The target was a response regulatory domain from a Sphingobacteriaceae protein. Its binding site combined a largely hydrophobic helical face, edged with glutamates, and a neighboring loop leading into another helix.

Target sequence: MAKRVLIVDDNELMIEVMTYILLGNGYEVAALSRIHEIFKIIKACRPDLVILDIADKSMDGRELCRLIKLNRATKNLRVIVCSENEEMEPLTSQKGAPDDVLHKPFGMNSLIRKVELQLAA

The starting binder, a 120-residue nanobody: QLQLVESGGGLVQAGGSLRLSCTASGRPFVMGWFRQGPGKEREFVARIIVGSGATYYADSVKGRFTISRDNAKNTLYLQMNSLKSEDTAVYYCAALTIDDSPDFLVDLSWGKGTRVTVSS

Modelled complex:
Amino acid sequence: MAKRVLIVDDNELMIEVMTYILLGNGYEVAALSRIHEIFKIIKACRPDLVILDIADKSMDGRELCRLIKLNRATKNLRVIVCSENEEMEPLTSQKGAPDDVLHKPFGMNSLIRKVELQLAA
Amino acid sequence: QLQLVESGGGLVQAGGSLRLSCTASGRPFVMGWFRQGPGKEREFVARIIVGSGATYYADSVKGRFTISRDNAKNTLYLQMNSLKSEDTAVYYCAALTIDDSPDFLVDLSWGKGTRVTVSS
């Protein structure tokens, strides 16, 4: 049974590379570049994991993760947030925190390992 | 990192056409164009997947811009037709590559940009 990963990324080139990597490792992949549709897409495709890589001025990936974790319909969804900021780790224990952080720039094996870890739970 | 060199920018009247080029070193997996207008954030324009040739466009440029690639010359093109004043921007070539190396770092490569000015 293939696990499904939803990639939310405002960079269309990054979407293509992450999709290629994850498909090559046996996952089903969905992608979204328009942040305001995320809850609609989560409901429609029912992902096992969401990867958030958003640097929109109006909302960053940490705030979107908080919305996912505080929403009763999506609170149990696993979320990895991509960040250039090492200080993210202290925040992972707080309410609405992501399940893991992927630091940019990242190695291909780091992406695969973190996805495997979250989906093995 | 890939080395990316853009060319073809310039001044053009509204309704006119311009063709941008980007020559890449190495073997990119995906290439694309972004642009940054005055006082605006950099935004996506179009991308092409090198292997399949599959294209994707931002809504604002669909039907007017065409992305293409000459594989033999490792050169990316953006044909811009029916130009509008809103298309005035610095246009950037971007690319990513992939390999099987355990140490391979996924990182986006950028060109230095080429300016396009559309006069009314």
């Amino acid at each position: 049974m293939a696990k499904r990963v939803l990639i939310v990324d405002d960079n269309e080139l990054m979407i293509e590379v992450m999709t290629y990597i994850l498909l090559g490792n046996g996952y089903e992949v969905a992608a979204l570049s328009r942040i305001h549709e995320i809850f609609k897409i989560i409901k429609a495709c029912r992902p096992d994991l969401v990867i958030l890589d958003i640097a929109d001025k109006s909302m960053d990936g940490r705030e979107l993760c908080r919305l996912i974790k505080l929403n009763r319909a999506t609170k149990n969804l696993r979320v990895i947030v991509c960040s250039e900021n090492e200080e993210m780790e202290p925040l992972t224990s707080q309410k609405g925190a992501p399940d893991d952080v992927l630091h940019k720039p990242f190695g291909m094996n780091s992406l695969i390992r973190k996805v495997e870890l979250q989906l093995a739970a | 990192q890939l080395q990316l060199v853009e060319s073809g920018g310039g001044l053009v009247q509204a309704g006119g056409s311009l063709r941008l080029s980007c020559t890449a070193s190495g073997r990119p997996f995906v290439m694309g164009w972004f642009r940054q207008g005055p006082g605006k954030e950099r935004e996506f324009v179009a991308r092409i997947i090198v292997g399949s040739g599959a294209t994707y466009y931002a809504d604002s440029v669909k039907g007017r811009f065409t992305i293409s690639r000459d594989n033999a010359k490792n050169t990316l093109y953006l044909q811009m037709n029916s130009l509008k004043s809103e298309d005035t921007a610095v246009y950037y070539c971007a690319a990513l590559t992939i390999d099987d190396s355990p140490d391979f770092l996924v990182d986006l490569s950028w060109g230095k940009g080429t300016r396009v000015t559309v006069s009314s």

Numbering runs sequentially along each chain, not by an antibody scheme. The target's helical face carried E12, L13, M14, E16, V17 and Y20, while its loop ran through P105, F106 and G107 into the helical M108, N109 and S110. Every structure and every effect on binding described here came from computation, not experiment. Each mutant was built on the best design so far, the incumbent, and compared with it.

The first replacement was G32E, at a binder glycine that only grazed target L13. Taken on its own, it was predicted to disfavor binding strongly, and the starting design stayed. The mutant could not be placed reliably on the target. Glutamate probably needed more room than was available, and would have brought a charge close to a hydrophobic patch.

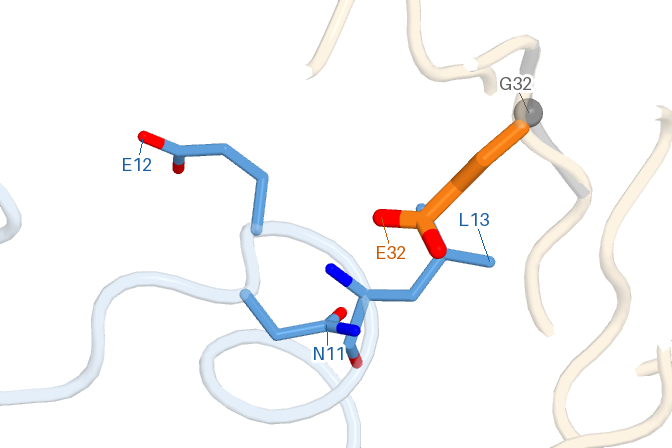
G32E laid onto the earlier design's pose, with the old residue in gray, the new side chain in orange and target N11, E12 and L13 in blue. Only one of the repeated predictions is pictured each time, with dashes for its possible hydrogen bonds; the text counts only contacts that most of the models share.

R47N replaced a binder arginine that lay against target L13 and E16 and formed a salt bridge with the latter. The computed binding verdict: much worsened. No dependable pose emerged. Asparagine is short and neutral, so it presumably could supply neither the charge pairing nor the long stalk that rested on the leucine.

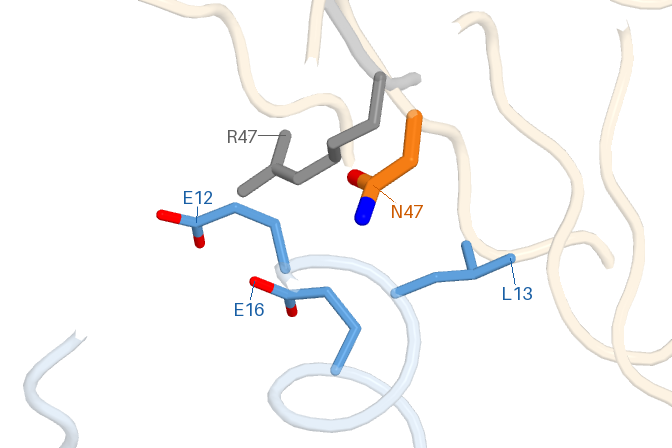
R47N beside target E12, L13 and E16.

L105Q put a polar amide where the binder's leucine had rested on target P105 and F106. Its predicted effect on binding was severely detrimental. The modelled complex was too uncertain to read contacts from, though the result suggested that the starting design relied on this leucine to hold the target loop.

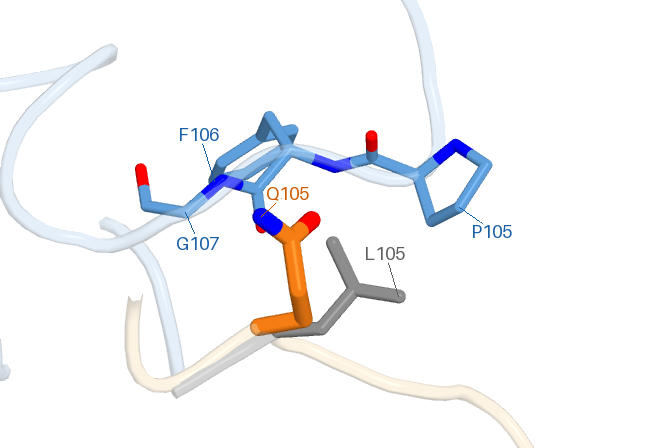
L105Q with target P105, F106 and G107.

A94T enlarged a binder alanine that made only glancing contact with target L13. By itself, it appeared to disfavor modelled binding heavily, leaving no trustworthy pose. As at position 32, there may have been little room for a larger, more polar side chain, either against the target or within the nanobody's own fold.

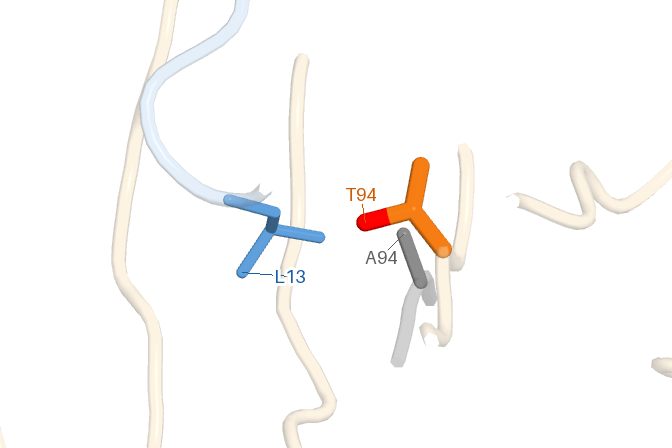
A94T near target L13.

I49V trimmed one carbon from a binder isoleucine that leaned on target E16. The predicted verdict was worsened binding, so the starting design remained the incumbent. Valine still met E16, but binder R47 shifted its packing from target E16 to E12. The longer isoleucine may have helped to position that arginine.

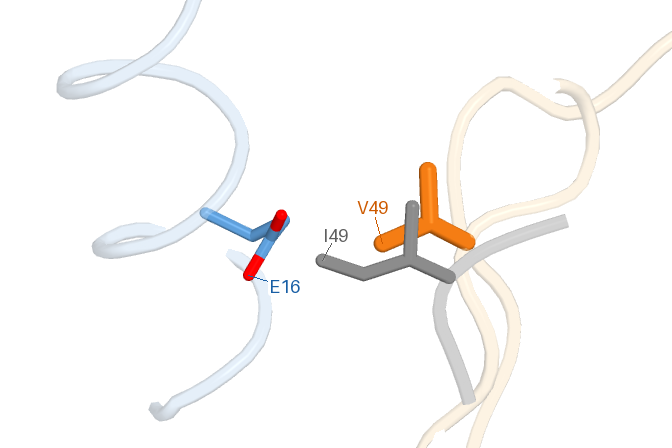
I49V next to target E16.

P102S exchanged a binder loop proline that brushed target N109. The effect on computed binding was favorable, and this mutant became the incumbent. Serine touched N109 just as lightly, but neighboring binder D103 now settled against target G107 and hydrogen-bonded to the backbone of target S110. Proline's ring restricts the backbone, so removing it plausibly let the loop fit more closely.

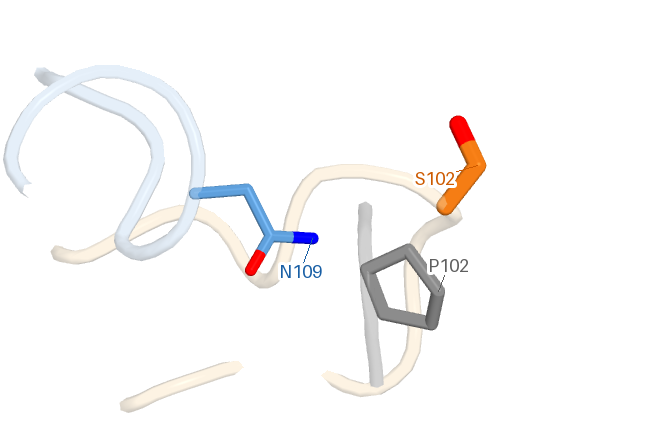
P102S alongside target N109.

D107S shortened and neutralized a binder aspartate that sat against target P105. Taken alone, it appeared binding-neutral in the prediction and was not carried forward. Serine kept only a faint contact with P105, suggesting that neither the negative charge nor close packing was essential here.

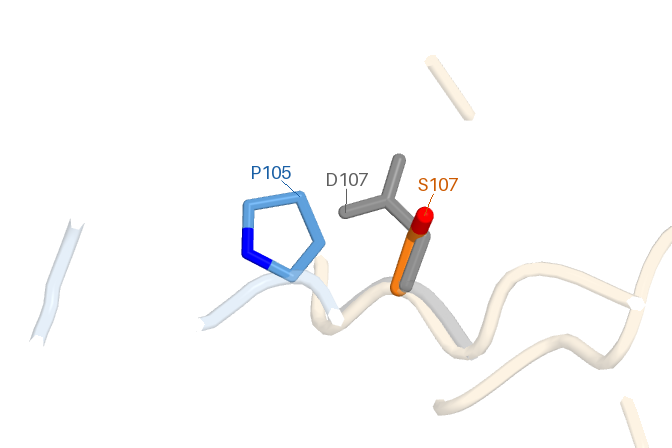
D107S beside target P105.

F104V changed a binder phenylalanine that both lay against target M108 and shared a backbone hydrogen bond with it. The verdict on modelled binding: worsened. Valine merely skimmed target F106, G107 and M108, while binder D103 lost its contact with G107 and its hydrogen bonds to M108 and S110. Valine branches right next to the backbone, which may have discouraged the loop shape those bonds required.

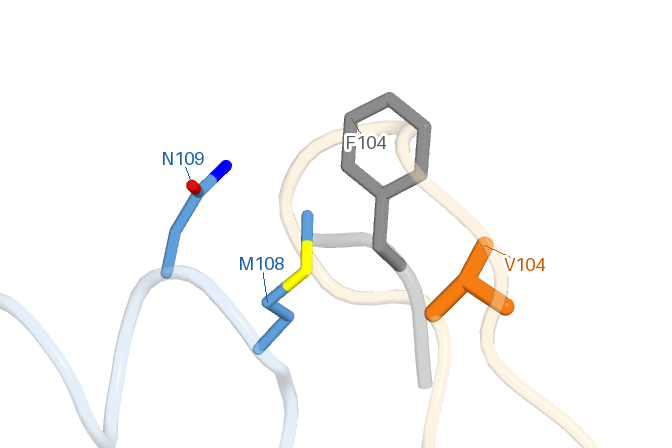
F104V with target M108 and N109.

F104G removed the same binder side chain altogether, taking away the ring that rested on target M108. The predicted effect was favorable, and it joined P102S in the incumbent. Glycine kept the backbone hydrogen bond to M108, and binder D103 gained one to the backbone of target N109. Read alongside the valine result, this suggested that backbone geometry mattered more here than hydrophobic bulk, since glycine can adopt angles that other residues resist.

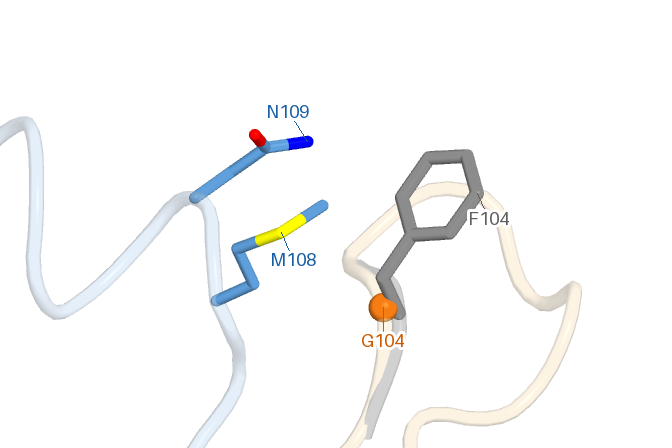
F104G with target M108 and N109.

L105H introduced a polar ring in place of the binder leucine lying on target P105 and F106. On its own, it was predicted to disfavor binding, and leucine stayed. Histidine made only marginal contact with target F106 and G107. Its flat, rigid ring probably followed this surface less well than leucine did.

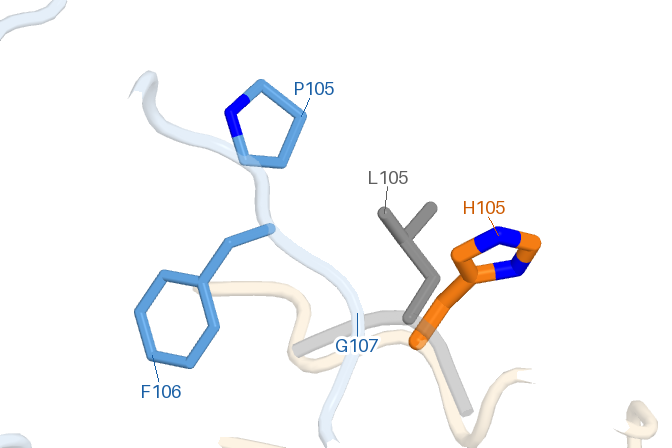
L105H near target P105, F106 and G107.

D107Y placed a large aromatic group at the binder aspartate, which in this incumbent only grazed target P105. The computed verdict was weaker binding. Tyrosine did press against P105, but binder I98 lost its contact with target V17. The added bulk may have shifted the binder loop, trading a central contact for a peripheral one.

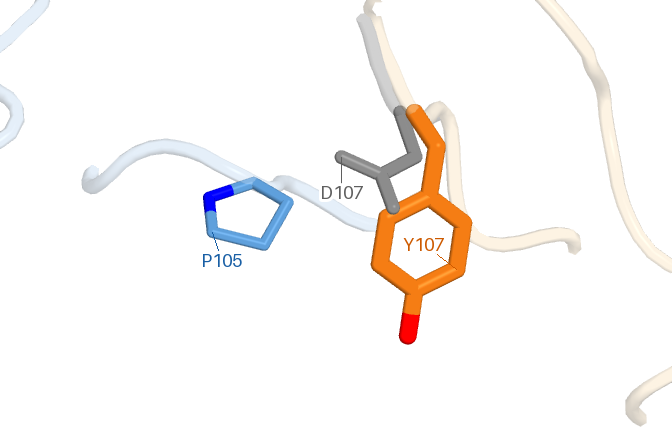
D107Y beside target P105.

L105V shortened the binder leucine that covered target P105 and F106. Its effect on predicted binding was neutral, and the incumbent was unchanged. Valine only brushed target P105, F106 and G107, but binder I98 picked up a contact with target M108, which may have offset the loss.

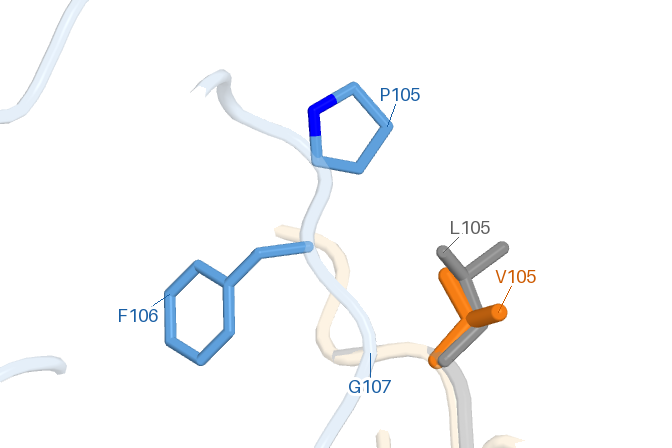
L105V near target P105, F106 and G107.

D107V put a branched hydrophobic residue at the binder aspartate that lightly touched target P105. Taken on its own, it appeared to disfavor computed binding sharply. With no reliable pose, contacts could not explain the size of the drop. Together, the serine, tyrosine and valine mutants suggested a preference for a small polar residue here.

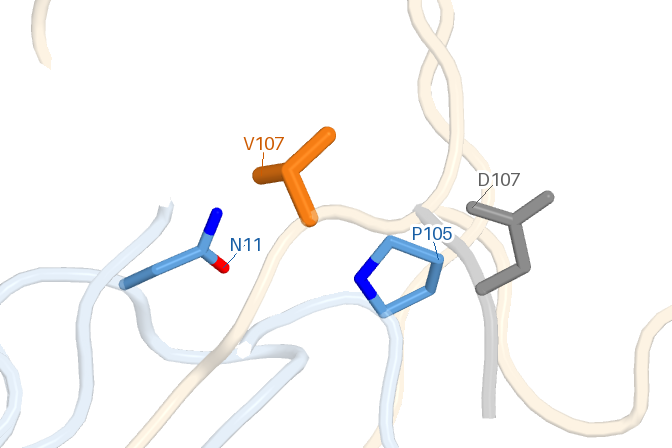
D107V laid onto the earlier design's pose, with target N11 and P105.

L96V shortened a binder leucine nestled among target L13, M14 and V17. The predicted binding verdict: improved, and the replacement entered the incumbent. Valine kept those partners, while binder L108 gained contact with target M14. A more compact hydrophobic side chain probably let its neighbors close in on the helix.

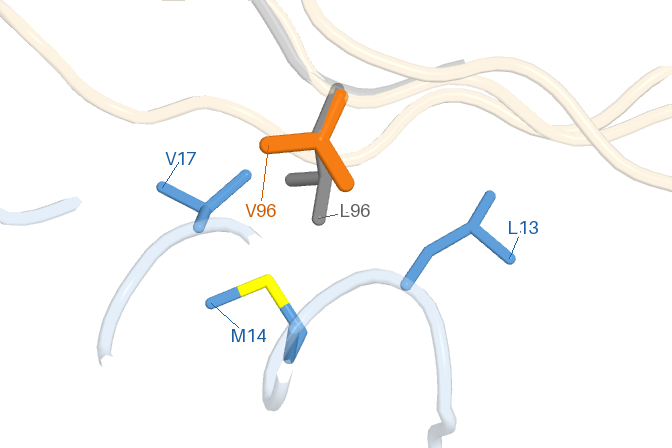
L96V among target L13, M14 and V17.

L105Q was then made in this incumbent, where the binder leucine still lay on target P105 and F106. The effect on modelled binding was neutral, and leucine was retained. Glutamine held on to P105 but not F106. Elsewhere, binder V106, D107 and L108 lost their respective contacts with target M108, P105 and M14, so the contacts alone did not explain the steady result. The same replacement had been severely damaging in the starting design. Perhaps the accumulated changes had made the interface less dependent on this side chain, though none could be singled out.

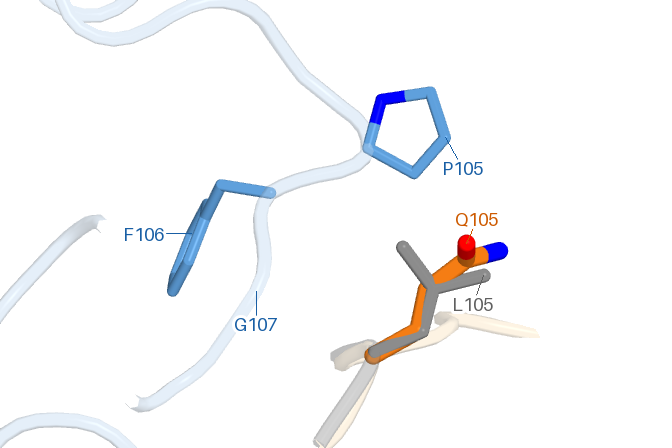
L105Q with target P105, F106 and G107.

The best design overall was L96V+P102S+F104G. It had a confidently modelled interface and was predicted to bind far better than the start.

Its sequence: QLQLVESGGGLVQAGGSLRLSCTASGRPFVMGWFRQGPGKEREFVARIIVGSGATYYADSVKGRFTISRDNAKNTLYLQMNSLKSEDTAVYYCAAVTIDDSSDGLVDLSWGKGTRVTVSS

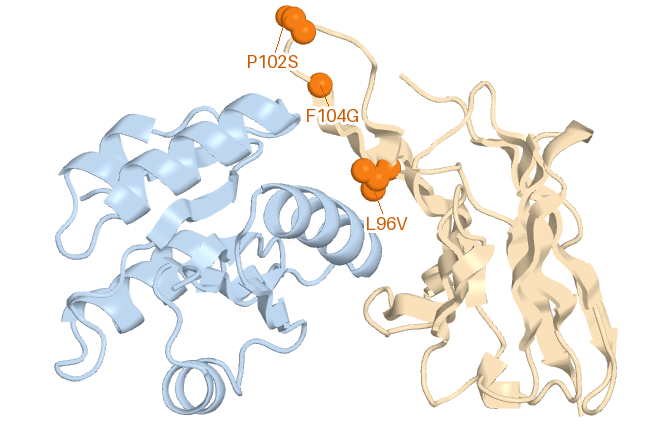
The whole final complex, with the target in pale blue, the binder in pale orange and the side chains that differ from the start as orange spheres.

On the target's helical face, the predictions favored hydrophobic cover over L13, M14, V17 and Y20. Binder F29, V30, F34, V96, I98, V106 and L108 supplied it, although only position 96 among these was varied, and there valine beat leucine. Beside target E16, they favored a salt-bridging arginine at binder position 47, with isoleucine at 49.

Along the target stretch from F106 to S110, they favored a binder loop able to hydrogen-bond to the backbone, with serine at 102 and glycine at 104 flanking D103, and V106 pairing with target F106. Leucine was the safest choice at binder position 105, where tolerance depended on the rest of the design, and a small polar residue suited 107. The binder changes to avoid, by these predictions, were added polar bulk at 32 and 94, valine at 104, histidine at 105, and tyrosine or valine at 107.